# A minibinder against Giardia nicotinamidase

The binder covers a patch of Giardia nicotinamidase where a strand runs beside a helix, with loops at the edges. The patch mixes hydrophobic side chains with lysine and arginine.

Target sequence: MAALLIIDMQIDFCKGGALGINDGAEVIPFINQLRQSRHYDMVVITQDWHPPHHCSFASRYNKQPFTPYGDHDYLWPDHCVQDTPGAQLHPDLVVEKTDVRIRKGTKVDLDAYSCFGGTKLAQFLREHHIKTCDIVGLAFDFCVRYSAIDARREGFEVRVFREGSRPVDKDAVDIVIKELTELGVRVE

Starting binder, 67 residues: MKKFRYTIDVYFMDDDEEDLEDLLEVLEDFKEKLEEFIEEDDSDKGYYMFESKNGTQYIIKVKREEV

Every structure and binding outcome here is computed, and none is measured. Each variant is compared with the reference, the best design so far. Substituted residues belong to the binder, and the partners they touch belong to the target.

## Y11Q/D15E/Y47W/I59M

Y11, Y47 and I59 surround target F124, while D15 grazes the G118–K120 stretch. What happens when all four change?

Result: Computed binding drops sharply, and the variant cannot be placed reliably. Disturbing the cluster around F124 is a plausible cause, though no single substitution can be blamed.

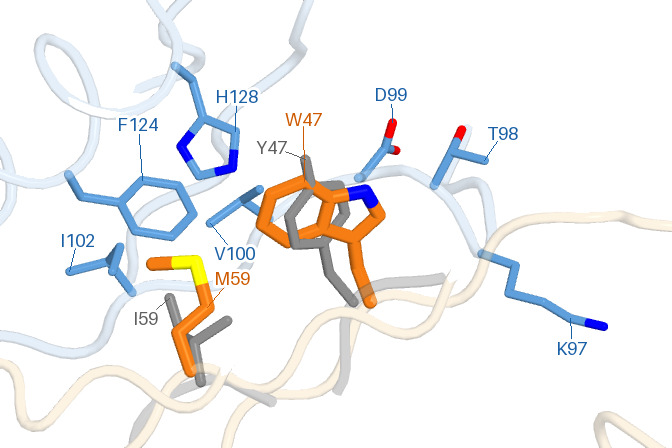
Y47W and I59M, laid onto the earlier pose near target V100, I102 and F124, with old side chains gray, new ones orange and target residues blue. In every panel, a dashed line is a polar contact in that particular model; the discussion ignores those that don't recur across predictions.

## G46V

G46, in the second strand, only brushes K97. What does valine do here?

Result: The change is predicted to be neutral. V46 rests against K97, whose salt bridges shift from binder E40 and D42 to binder D41, perhaps an even trade.

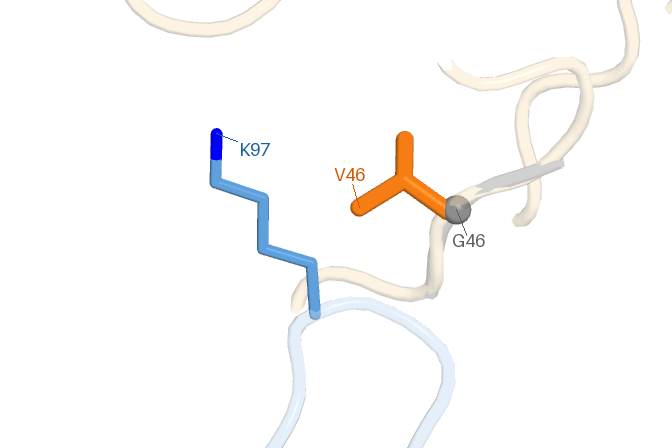
G46V beside target K97.

## K45L

K45, on the same strand, lies just within reach of target D41 and T98. How does leucine compare?

Result: It is expected to help, and this variant becomes the reference. L45 packs against T98, probably offering its methyl group a better nonpolar partner than flexible, charged lysine.

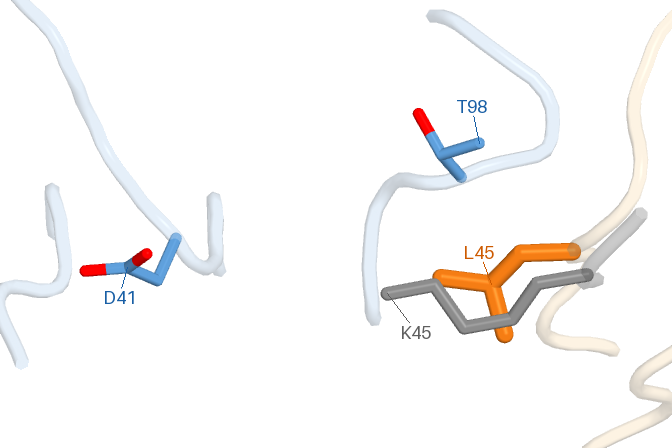
K45L near target D41 and T98.

## S43A/Y47H/E51G/Q57L

S43 touches K97, Y47 spans T98–V100, F124 and H128, and E51 and Q57 hold R103. What follows from replacing them together?

Result: The variant is expected to be a much weaker binder, with no dependable pose. Shrinking the central ring while removing R103's polar partners may undermine too much at once.

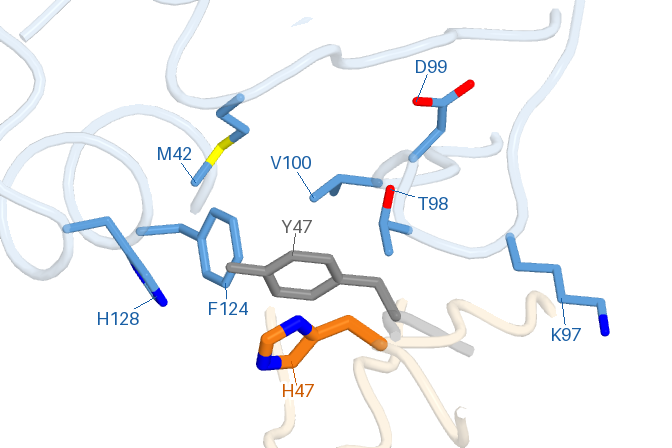
Y47H near target V100, F124 and H128.

## D15E

In the reference, loop residue D15 forms a salt bridge with K120. Does the acid's length matter?

Result: Computed binding holds steady. E15 merely skims G118–K120, and binder E51 gains a hydrogen bond to target W49. The lost salt bridge seems dispensable.

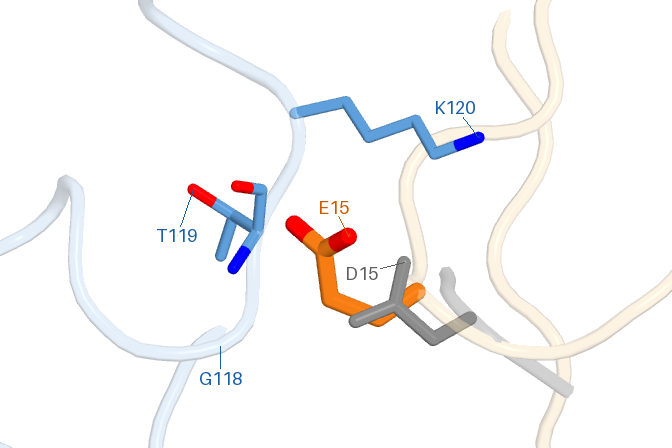
D15E near target G118, T119 and K120.

## M49Q

M49 lies against R101 and R103. How does a polar side chain of similar length fare?

Result: Glutamine is expected neither to help nor to hurt. It keeps that packing, although binder E51 loses its salt bridge to R103. Reach may matter more here than hydrophobicity.

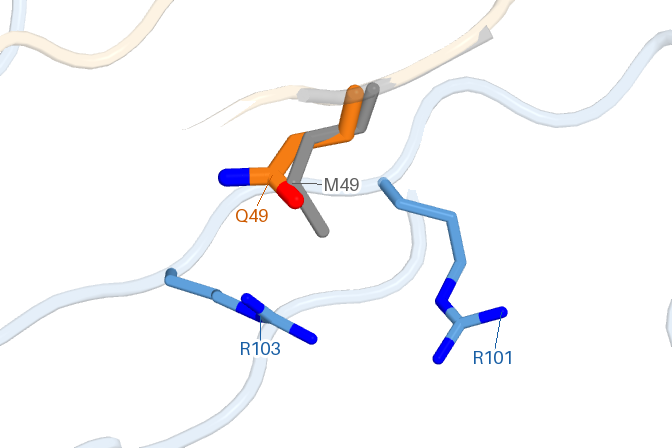
M49Q beside target R101 and R103.

## D42N/S43D/L45V/G55W

D42 pairs with K97, S43 leans on it, L45 touches T98, and the G55 backbone hydrogen-bonds to K107. What does changing this group do?

Result: It is predicted to be deleterious. D43 reaches T98 and W55 meets target W49 and Q82, but N42 disengages and V45 hardly reaches T98. The new packing apparently fails to repay the losses.

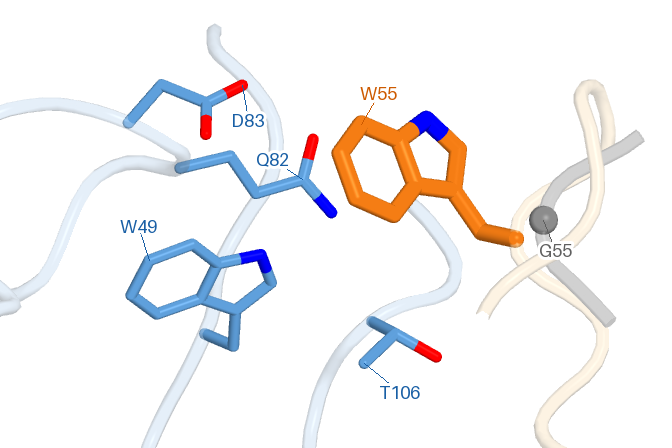
G55W near target W49 and Q82.

## Y11H/M13Q/Y47T/M49D

Y11, M13 and Y47 all contact F124, and M49 covers R101 and R103. How do more polar residues perform?

Result: They are expected to hurt badly, and the modelled placement becomes uncertain. Stripping nonpolar cover from F124 is a likely contributor.

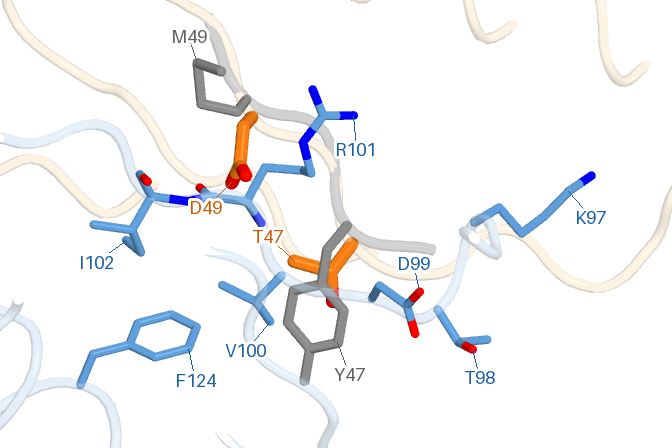
Y47T and M49D, laid onto the earlier pose near target V100, R101 and F124.

## Y11R/F12Y/F37H/E40Y

Y11 rests on F124, E127 and H128, F12 grazes K120, F37 grazes K97, and E40 pairs with K97. What is the combined effect?

Result: Computed binding falls steeply, leaving no trustworthy pose. Losing the Y11 ring could be responsible, as could disturbing the binder's own core through the phenylalanine substitutions.

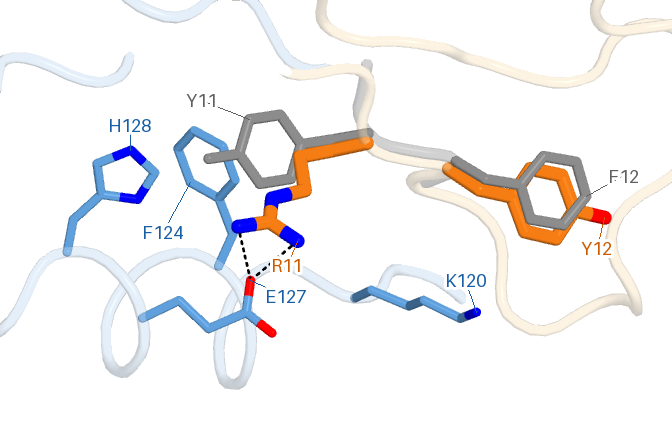
Y11R and F12Y near target K120, F124 and H128.

## Y47W

Y47 makes a backbone hydrogen bond with K97, packs against T98–V100 and F124, and hydrogen-bonds to H128. What does a larger ring do alone?

Result: Tryptophan is expected to hurt. It retains the backbone bond and packing, but neither it nor binder K61 hydrogen-bonds to H128. Binder Y11 takes up that role and leaves E127. Tyrosine's size and hydroxyl probably suit this spot better.

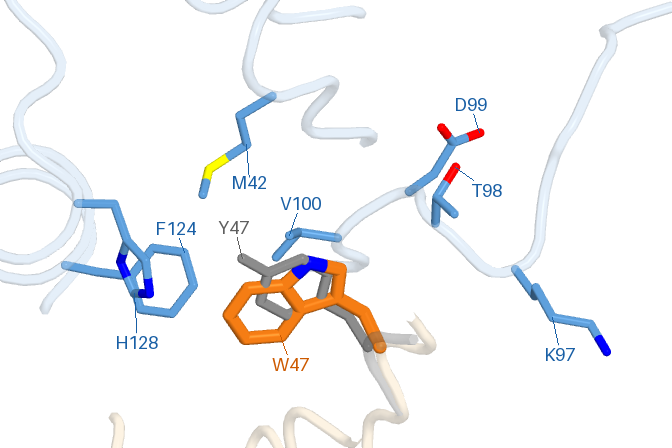
Y47W near target V100, F124 and H128.

## M13T

M13 makes a backbone hydrogen bond with K120 and packs against K120 and F124. What about a short, branched replacement?

Result: This variant is expected to be a far weaker binder. T13 keeps the backbone bond and touches I102, but no longer packs against K120 or F124. Binder Y47 also loses its bond to H128. Methionine's long, flexible side chain appears important for seating the binder on the target helix.

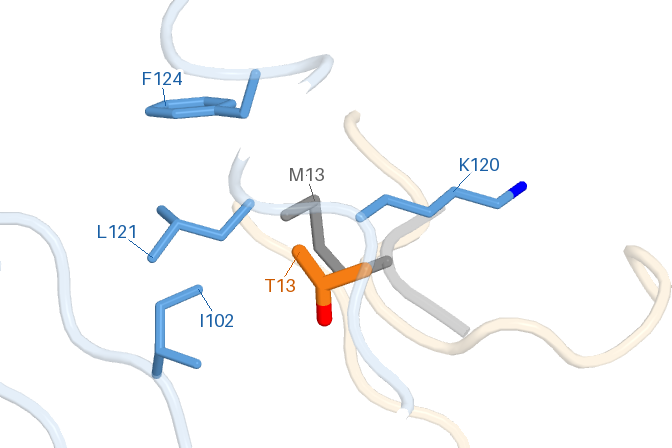
M13T near target I102, K120 and F124.

## D9K/M49Q/E51D/K61H

D9 has no lasting target contact, M49 and E51 engage R103, and K61 hydrogen-bonds to H128. How does this combination fare?

Result: It is predicted to be strongly deleterious. Q49 hydrogen-bonds to R103 and D51 keeps the salt bridge, but H61 scarcely reaches H128 and K9 finds no partner. Binder M13, S43 and L45 also lose packing, suggesting that the damage lies away from R103.

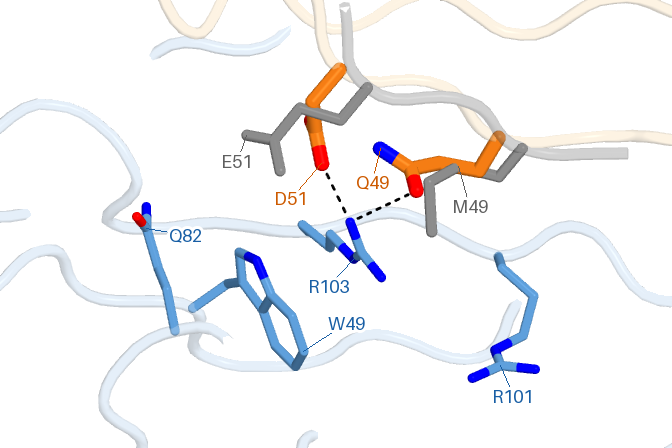
M49Q and E51D near target R101 and R103.

## E51K

E51 forms a salt bridge with R103. What does reversing its charge do?

Result: Computed binding goes down. K51 only brushes Q82 and T106, and binder S43 leaves K97. Repulsion between lysine and R103 is a reasonable explanation.

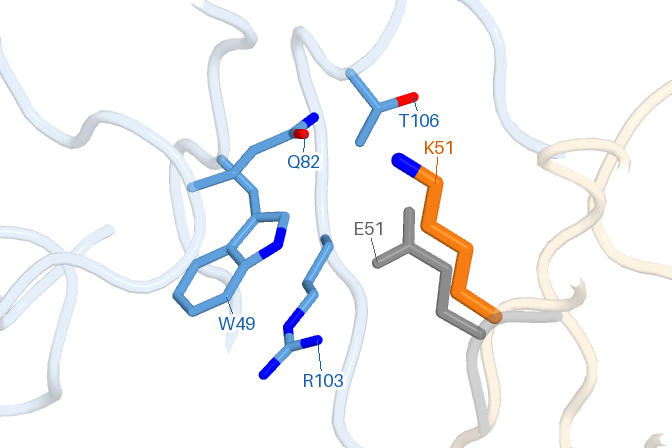
E51K near target Q82, R103 and T106.

## S43E/Y47M/M49F/K61I

S43 touches K97, Y47 and K61 hydrogen-bond to H128, and M49 lies on R101 and R103. What comes of this mostly hydrophobic set?

Result: The set is expected to hurt. F49 moves toward D99–R101 and I61 reaches F124, but M47 touches only T98 and V100, and E43 has no stable partner. The H128 hydrogen bonds and K97 salt bridges disappear, which added hydrophobicity seemingly cannot offset.

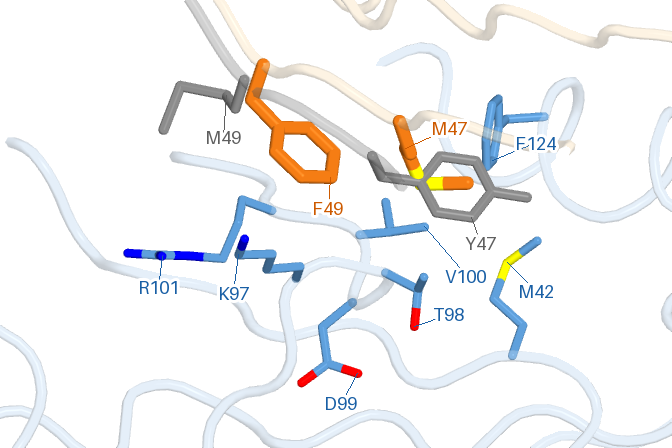
Y47M and M49F near target T98, V100 and R101.

## D15E/D42S/G55A/Q57N

D15 and D42 pair with K120 and K97, G55 bonds to K107, and Q57 hydrogen-bonds to the R103 backbone. Do these modest changes matter?

Result: The variant is expected to be a weaker binder. E15 touches G118, S42 hydrogen-bonds to K97 and A55 keeps its backbone bond. N57, however, seems too short to hold R103, and binder D16 loses its salt bridge to K107. Several losses may add up.

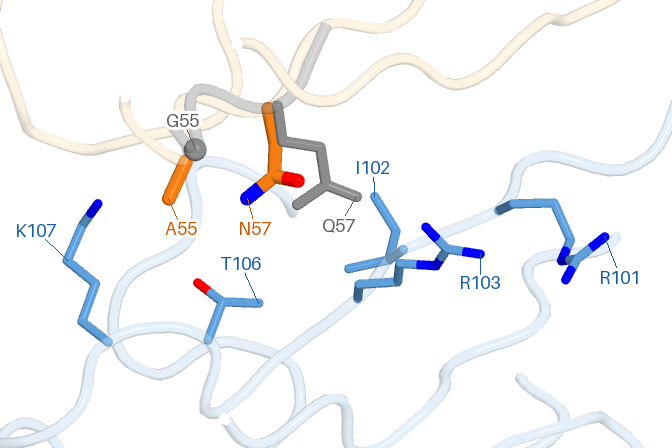
Q57N and G55A near target R103, T106 and K107.

## F37W/L45I/Q57D/I59L

F37 grazes K97, L45 touches T98, Q57 holds R103, and I59 sits against I102 and F124. What happens when these side chains are reshaped?

Result: Computed binding goes down a long way, and no convincing pose emerges. Without contacts to compare, the cause remains open.

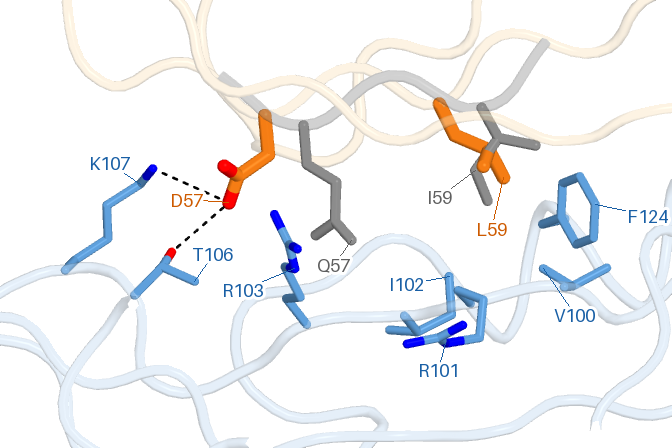
I59L and Q57D near target I102, R103 and F124.

## E51Y

E51 is R103's salt-bridge partner. How does an uncharged ring compare?

Result: Tyrosine is predicted to be neutral. It packs against R103 and T106, perhaps making up for the missing charge pair. This suggests that lysine's problem here is its positive charge.

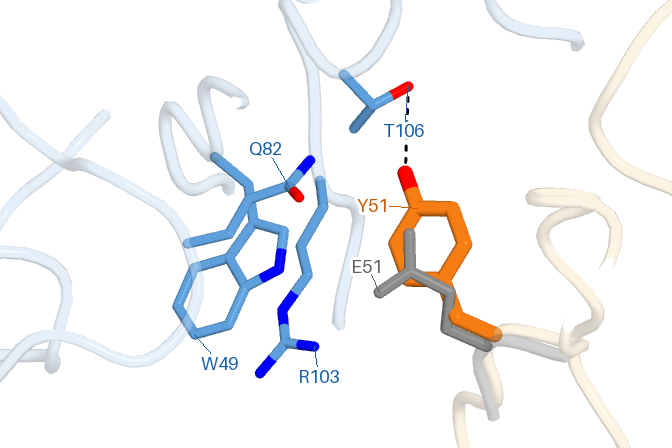
E51Y near target R103 and T106.

## D15E/G46A/M49Q/E51D

D15 pairs with K120, G46 brushes K97, M49 covers R101 and R103, and E51 pairs with R103. What do these substitutions do together?

Result: They are predicted to be beneficial, and the variant becomes the reference. A46 packs against K97, Q49 adds a hydrogen bond to R103, and D51 keeps the salt bridge, while E15 just skims K120. D15E and M49Q are each neutral alone, and M49Q/E51D also appears in a much poorer variant, so the credit belongs to the combination.

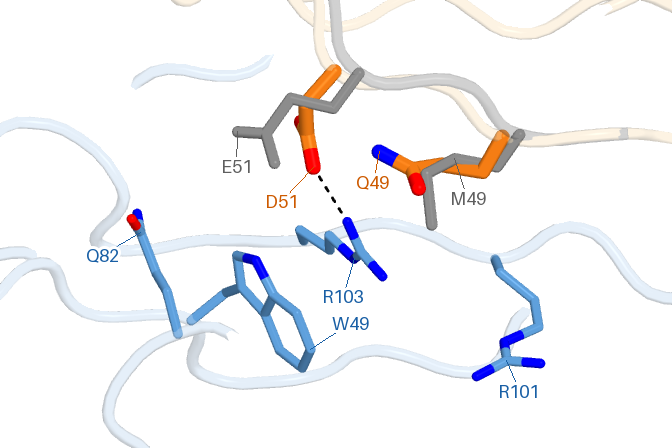
M49Q and E51D beside target R101 and R103.

## The final design

The best design carries D15E/K45L/G46A/M49Q/E51D. It has a confidently modelled interface and is expected to be a stronger binder than the start.

Final sequence: MKKFRYTIDVYFMDEDEEDLEDLLEVLEDFKEKLEEFIEEDDSDLAYYQFDSKNGTQYIIKVKREEV

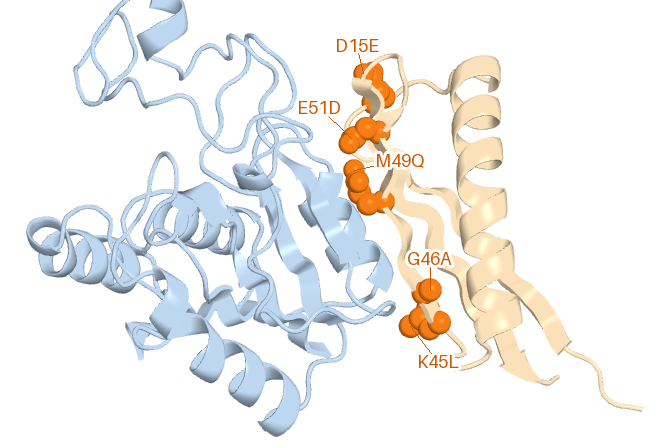
The whole final complex, with the target pale blue, the binder pale orange and side chains that differ from the start as orange spheres.

## What this target wants

The predictions favor a hydrophobic cluster of binder Y11, M13, Y47 and I59 around target F124, with binder Y47 and K61 hydrogen-bonding to H128. Single substitutions support long methionine at binder position 13 and tyrosine at 47. Evidence for Y11, I59 and K61 comes only from combined changes.

Around that cluster, they favor leucine at binder position 45 against target T98, and acidic residues near target K97. Target R103 is well served by binder Q57 and by Q49 with D51, although position 49 also accepts methionine, and 51 glutamate or tyrosine. Binder positions 15 and 46 tolerate the modest changes tried.

The predictions argue against threonine at 13, tryptophan at 47, positive charge at 51, and changing several residues around target F124 at once.